Mutations in a minibinder against an Exiguobacterium MarR family protein

The target was a MarR family protein from Exiguobacterium.

Target sequence: MTPNETSSTHLLDLLAERHDQIRRVSERAWNDQHDIYLSNSEWYVLARIYNKKPTIAEVTRGIHVSRQATHKLIKNLQTKGLVSVTDHPTSRKDKCIELTELGVICYEQNEALKAKLEQNIANALGEDAFKQLQKLLQSDWKL

Starting binder sequence: MTALEEAAELASEFLERYGGPAGRNNPRGFKRRARELIPALLALLDEDNPDERELVELARWARDYIEDVDDFYNVLEAVEELAWRAKKAAQ

All structures and binding outcomes here were predicted, and none was tested by experiment.

The first step changed binder glycine 20 to arginine and tryptophan 61 to phenylalanine, and computed binding went up sharply. Arg20 made no lasting contact. In helix 4, Trp61 had rested against target Lys72 and Leu73, whereas Phe61 lay against Lys72 and Asn76. Binder Tyr65 now reached target Leu73, and binder Asp68 reached target Ala69. The smaller ring may have let the helix settle better, although neither mutation was tested alone. Both entered the parent sequence.

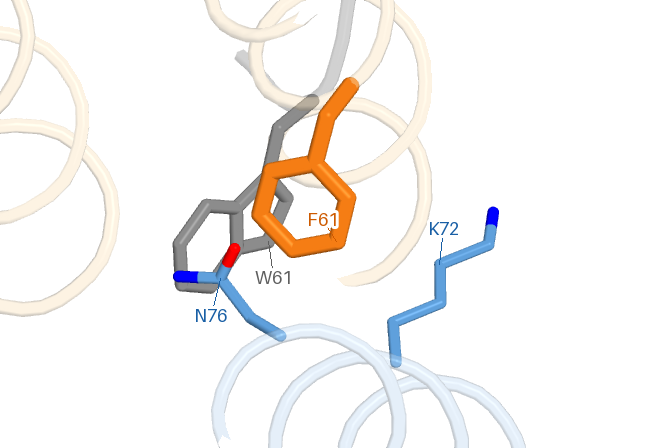
Tryptophan 61 to phenylalanine, with the old binder laid onto the new pose, the old side chain gray, the new one orange and target Lys72 and Asn76 blue. In every panel, a dashed line is a polar contact in that particular model; the text counts only contacts that most of the models share.

Changing binder aspartate 64 to serine and glutamate 80 to arginine sent computed binding far down. Ser64 still hydrogen-bonded to target Lys72, but Arg80 replaced a salt bridge to target Arg23 with a meeting of positive charges. That repulsion may explain why the binder shifted. The pair was dropped.

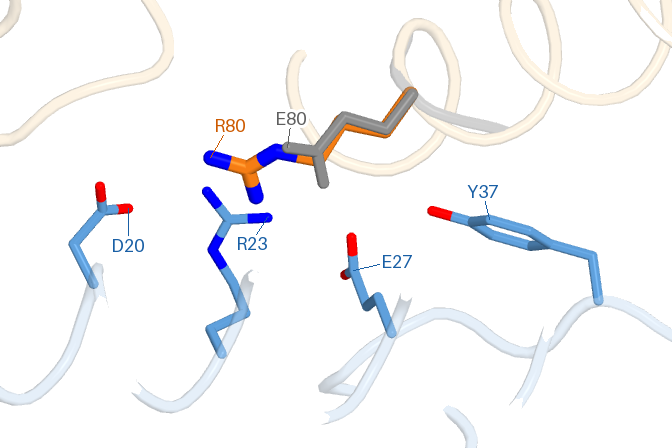
Glutamate 80 to arginine, with target Asp20, Arg23, Glu27 and Tyr37.

With binder aspartate 64 to tyrosine and tryptophan 84 to isoleucine, computed binding went down steeply. No reliable complex was predicted, and the parent sequence stood. Asp64 had made a backbone hydrogen bond with target Lys72. Trp84, in helix 5, had covered target loop residues Asp35 and Tyr37 and hydrogen-bonded to the Asn31 backbone, roles that a small aliphatic side chain would probably fill poorly.

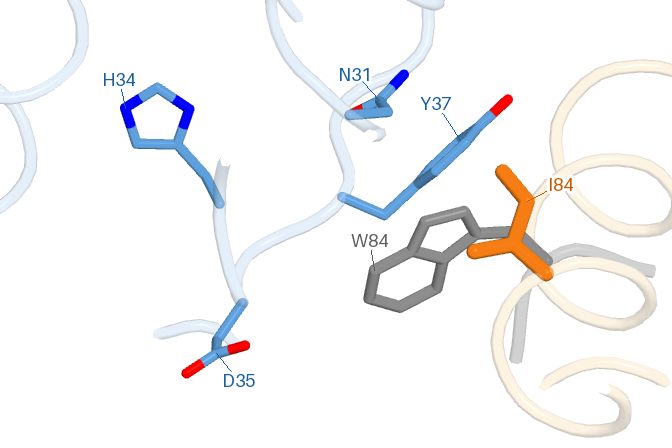
Tryptophan 84 to isoleucine, laid onto the parent's pose, with target Asn31, His34, Asp35 and Tyr37.

The next step, binder proline 21 to arginine and phenylalanine 61 to leucine, took computed binding down by a wide margin. Arg21 traded proline's contact with target Asp20 for a salt bridge to Glu17. Leu61 kept target Lys72 but lost Asn76, while binder Tyr65 lost target Leu73. The new charge pair apparently did not offset looser packing along helix 4, and neither mutation was kept.

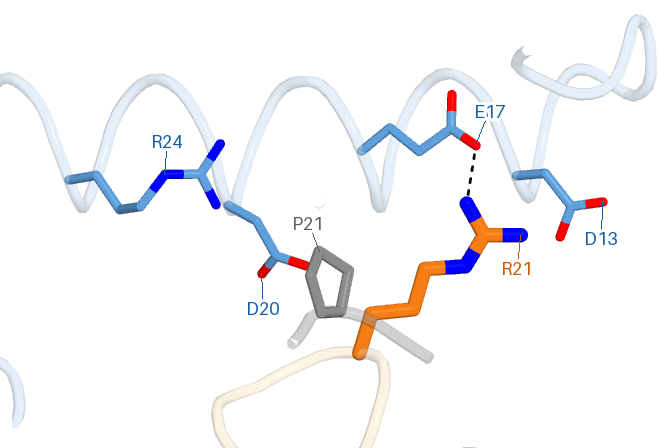
Proline 21 to arginine, with target Asp13, Glu17, Asp20 and Arg24.

Binder tyrosine 65 to histidine, combined with glutamate 77 to tyrosine, brought computed binding down heavily. The variant had no dependable placement and was discarded. Tyr65 had spanned target Ala69, Lys72 and Leu73, and Glu77 had hydrogen-bonded to the backbone and side chain of target Ser41. Either a smaller, more polar ring at 65 or the loss of the carboxylate at 77 could have been responsible.

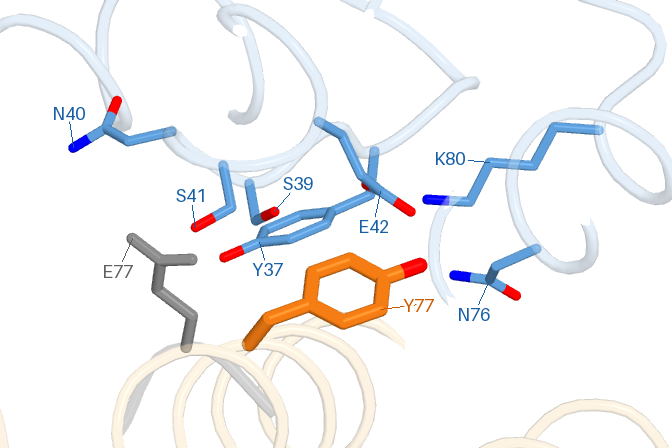
Glutamate 77 to tyrosine, laid onto the parent's pose, with target Ser39, Asn40, Ser41 and nearby residues.

When binder glutamate 16 was changed to alanine and leucine 58 to phenylalanine, computed binding went up. Position 16, in helix 1, stayed clear of the target, and Phe58 only grazed target Asn76, as leucine had. The contacts did not explain the gain. Both mutations joined the parent sequence.

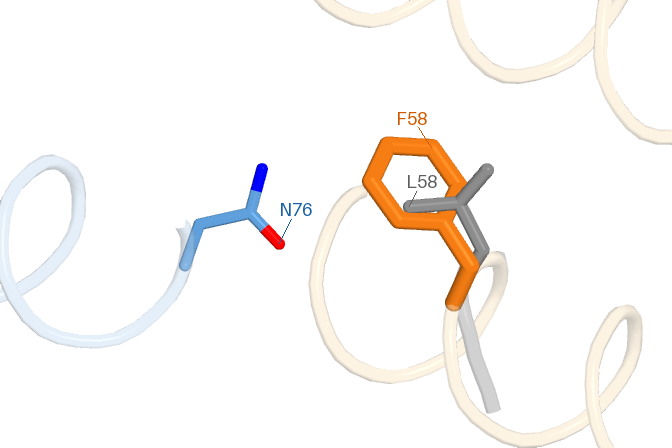
Leucine 58 to phenylalanine, with target Asn76.

Computed binding went down after binder phenylalanine 61 to methionine and aspartate 64 to isoleucine. Met61 lay against target Lys75 and Asn76, leaving Lys72, which Ile64 now touched. A flexible chain may have been a poorer partner than a flat ring for the lysine's hydrocarbon stem. The parent sequence was retained.

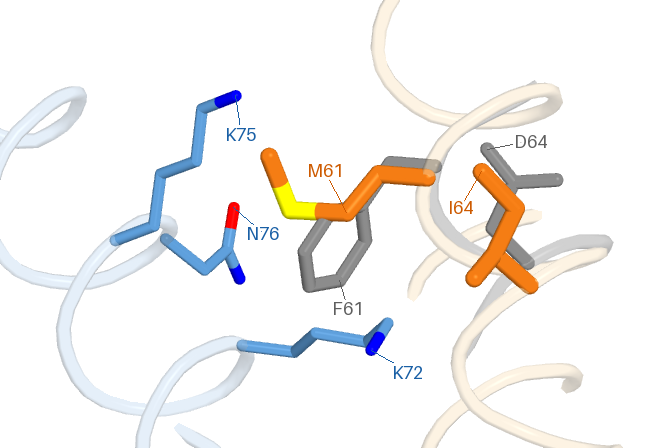
Phenylalanine 61 to methionine and aspartate 64 to isoleucine, with target Lys72, Lys75 and Asn76.

A step combining binder glutamate 80 to isoleucine with glutamate 81 to methionine drove computed binding far down. It gave no trustworthy pose and was set aside. Glu80 had formed a salt bridge with target Arg23. Glu81 had paired with target Lys80, hydrogen-bonded to Asn76 and leaned on Tyr37. Hydrophobic replacements presumably left the target's polar groups without partners.

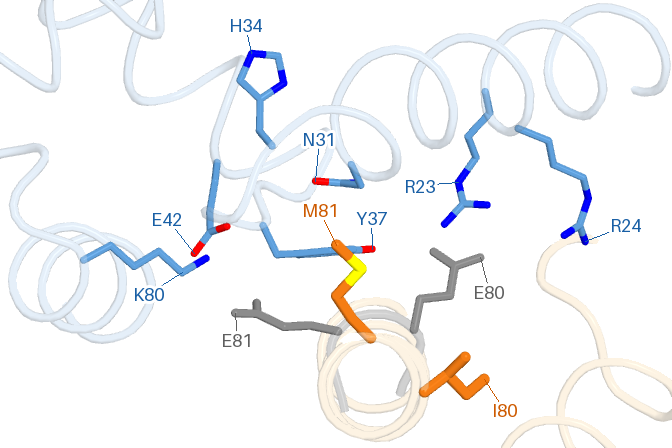
Glutamate 80 to isoleucine and glutamate 81 to methionine, laid onto the parent's pose, with target Arg23, Tyr37, Lys80 and nearby residues.

Binder phenylalanine 58 back to leucine, together with glutamate 77 to tyrosine, made computed binding go down sharply. Again no reliable complex emerged, and the pair was dropped. Leu58 had been compatible with a well-defined pose earlier, so the likelier cause was Tyr77, whose bulky ring probably could not reproduce glutamate's hydrogen bonds to target Ser41.

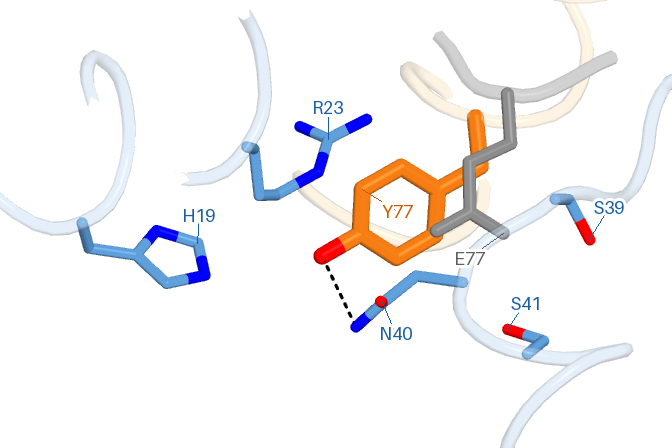
Glutamate 77 to tyrosine, with target His19, Arg23, Ser39, Asn40 and Ser41.

Binder arginine 24 to phenylalanine and tyrosine 65 to aspartate produced a large step down in computed binding. The salt bridge from helix 2 to target Asp20 disappeared, as did the packing of position 65 on target Ala69, Lys72 and Leu73. Neither new residue held a contact, and the binder moved, pulling Phe61 off the target too. The parent sequence stayed as it was.

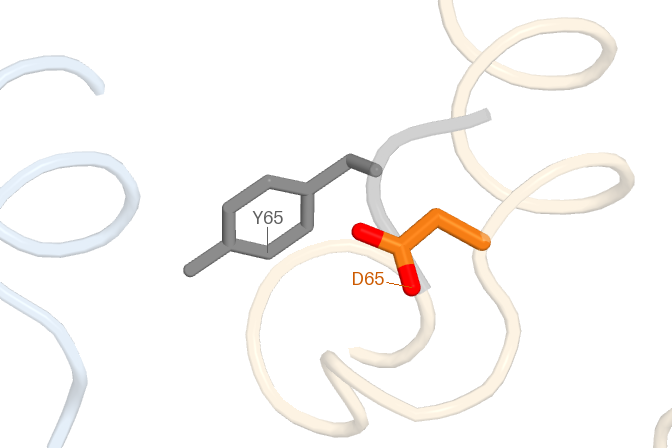
Tyrosine 65 to aspartate, with the old binder laid onto the new pose and no target residue near enough to draw.

After binder tyrosine 73 to threonine and tryptophan 84 to valine, computed binding went down a long way. The variant could not be placed with confidence and was not kept. Tyr73 had lain against target His19 and Arg23 and hydrogen-bonded to Asp20. Threonine retained a hydroxyl but probably lacked the reach, and valine offered little of tryptophan's surface to the target loop.

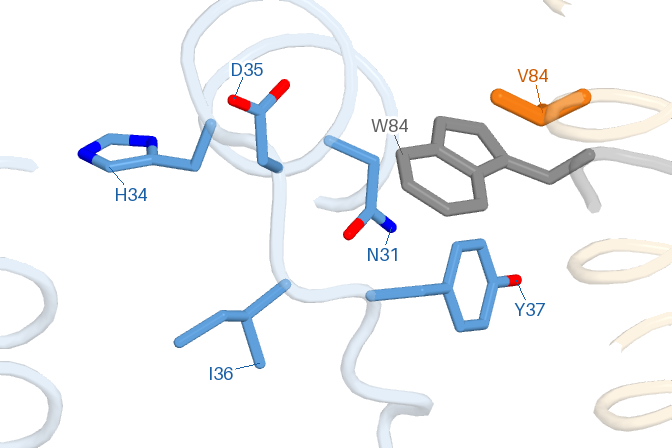
Tryptophan 84 to valine, laid onto the parent's pose, with target Asn31 and His34 to Tyr37.

For binder tyrosine 65 to methionine with tryptophan 84 to leucine, computed binding also went down steeply. No credible pose resulted, and the pair was discarded. Both replacements were hydrophobic, suggesting that this alone could not stand in for broad rings against target Leu73 and Tyr37, although the two effects were not separated.

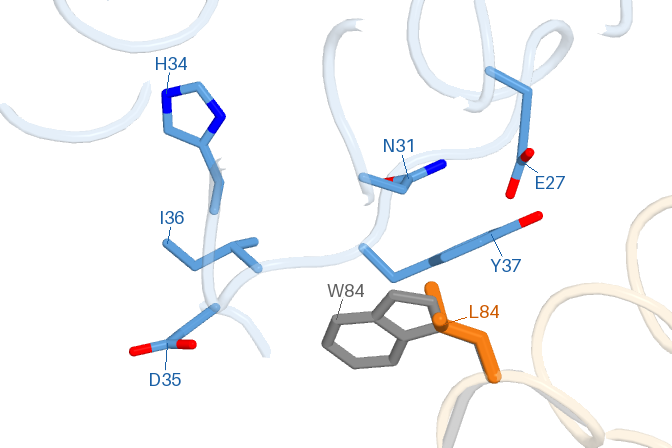
Tryptophan 84 to leucine, laid onto the parent's pose, with target Asn31, Asp35, Tyr37 and nearby residues.

Binder phenylalanine 61 to tyrosine and glutamate 80 to aspartate left computed binding about level. Tyr61 preserved the packing on target Lys72 and Asn76 and added a hydrogen bond to the Lys72 backbone. The shorter Asp80 lost target Arg23 and sat near negatively charged Glu27, while binder Arg20 gained a salt bridge to target Asp20. Gains and losses may have cancelled, and the parent sequence was retained.

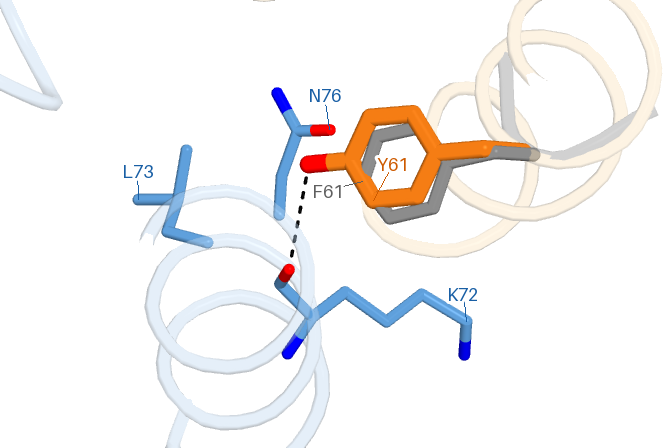
Phenylalanine 61 to tyrosine, with target Lys72, Leu73 and Asn76.

With binder aspartate 64 to glycine and asparagine 74 to aspartate, computed binding was essentially unchanged. Asp64 had only brushed target Lys72, and Gly64 made a backbone hydrogen bond with it. Position 74 switched its hydrogen bond from target Ser41 to His64. Neither original side chain seemed essential, but the pair was not carried forward.

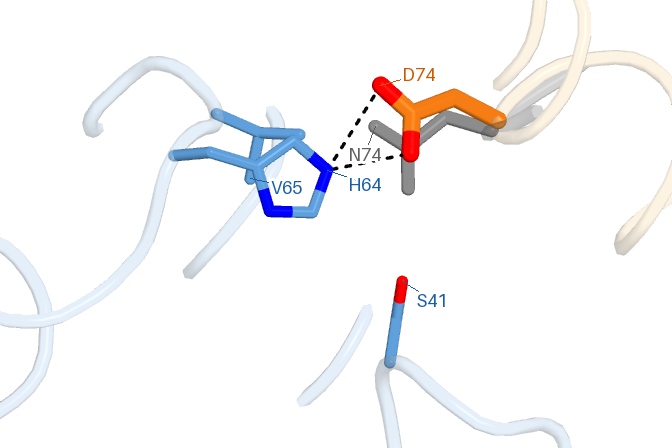
Asparagine 74 to aspartate, with target Ser41, His64 and Val65.

Changing binder glutamate 81 and arginine 85 both to serine sent computed binding far down. Ser81 still touched target Tyr37 but lost the salt bridge to Lys80 and the hydrogen bond to Asn76, and binder Glu77 lost a hydrogen bond to target Ser41. These losses apparently outweighed relief of the repulsions between Arg85 and target Lys80 and between Glu81 and target Glu42. Both mutations were dropped.

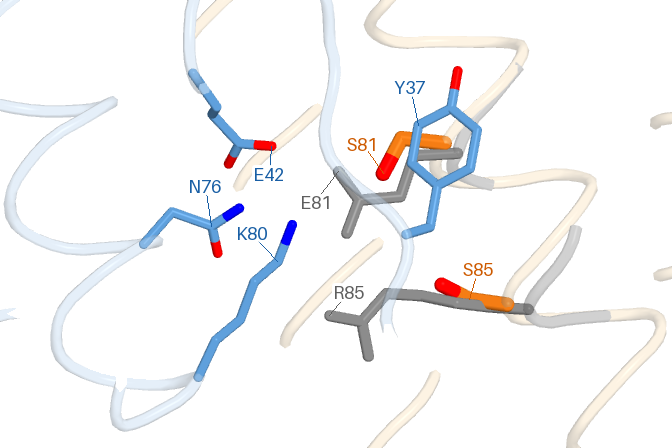
Glutamate 81 to serine and arginine 85 to serine, with target Tyr37, Glu42, Asn76 and Lys80.

Computed binding went down sharply with binder arginine 20 to phenylalanine and lysine 88 to glutamate. Phe20 reached from its loop to target Ala16 and Asp20, but the charge reversal at 88 removed a salt bridge to target Asp35. The binder shifted, which either mutation could have caused, and neither was kept.

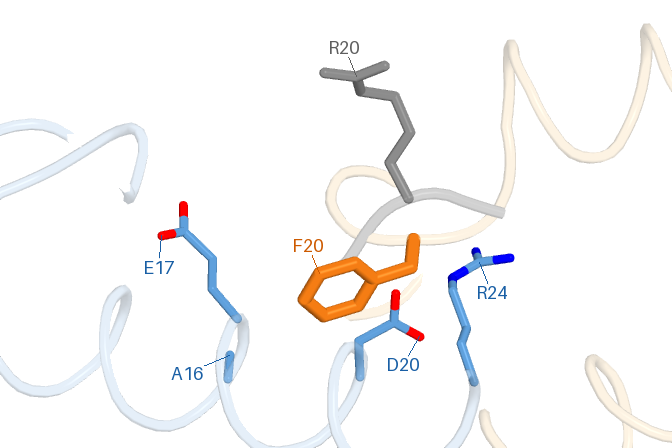
Arginine 20 to phenylalanine, with the old binder laid onto the new pose and target Ala16, Glu17, Asp20 and Arg24.

Binder arginine 24 to aspartate and tyrosine 65 to leucine took computed binding down. Asp24 could not replace the salt bridge to target Asp20, and binder Tyr73 lost its hydrogen bond to the same residue. Leu65 kept target Ala69 and Lys72 but not Leu73. This partial packing may explain why the decline was milder than with other variants at 65. The parent sequence stood.

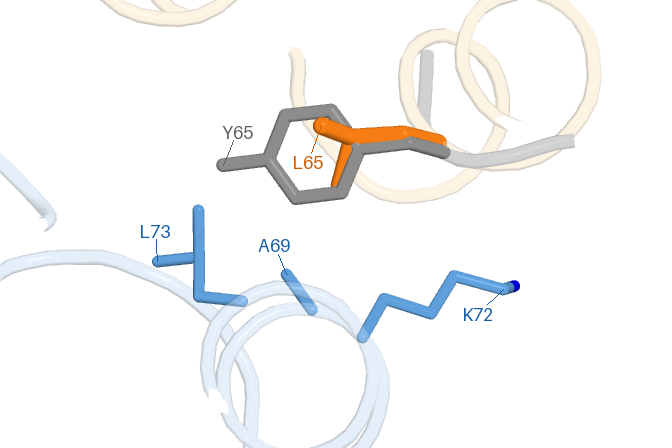
Tyrosine 65 to leucine, with target Ala69, Lys72 and Leu73.

The best design carried glutamate 16 to alanine, glycine 20 to arginine, leucine 58 to phenylalanine and tryptophan 61 to phenylalanine. Its computed binding was far above that of the starting binder, with a confidently predicted interface.

Final binder sequence: MTALEEAAELASEFLARYGRPAGRNNPRGFKRRARELIPALLALLDEDNPDERELVEFARFARDYIEDVDDFYNVLEAVEELAWRAKKAAQ

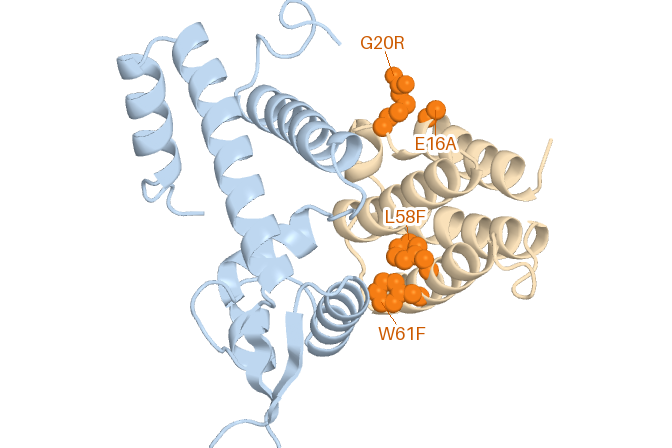
The final complex, with the target pale blue, the binder pale orange and the side chains that differ from the start as orange spheres.

Because mutations came in pairs, preferences at single positions remained inferences. On binder helix 4, the predictions favored phenylalanine, or possibly tyrosine, at 61 and tyrosine at 65, covering target Ala69, Lys72, Leu73 and Asn76. On helix 5, they favored Tyr73 against target His19, Asp20 and Arg23, and Trp84 against Asp35 and Tyr37. The preferred polar partners were binder Glu77 for target Ser41, Glu81 for Asn76 and Lys80, Arg24 for Asp20, Lys88 for Asp35, and an acidic residue at 80, where glutamate reached Arg23. Binder positions 64 and 74 tolerated glycine and aspartate, respectively. The predictions argued against aliphatic or small polar replacements for the interface rings, tyrosine at 77, removing the charge at 81, and reversing the charges at 24, 80 or 88.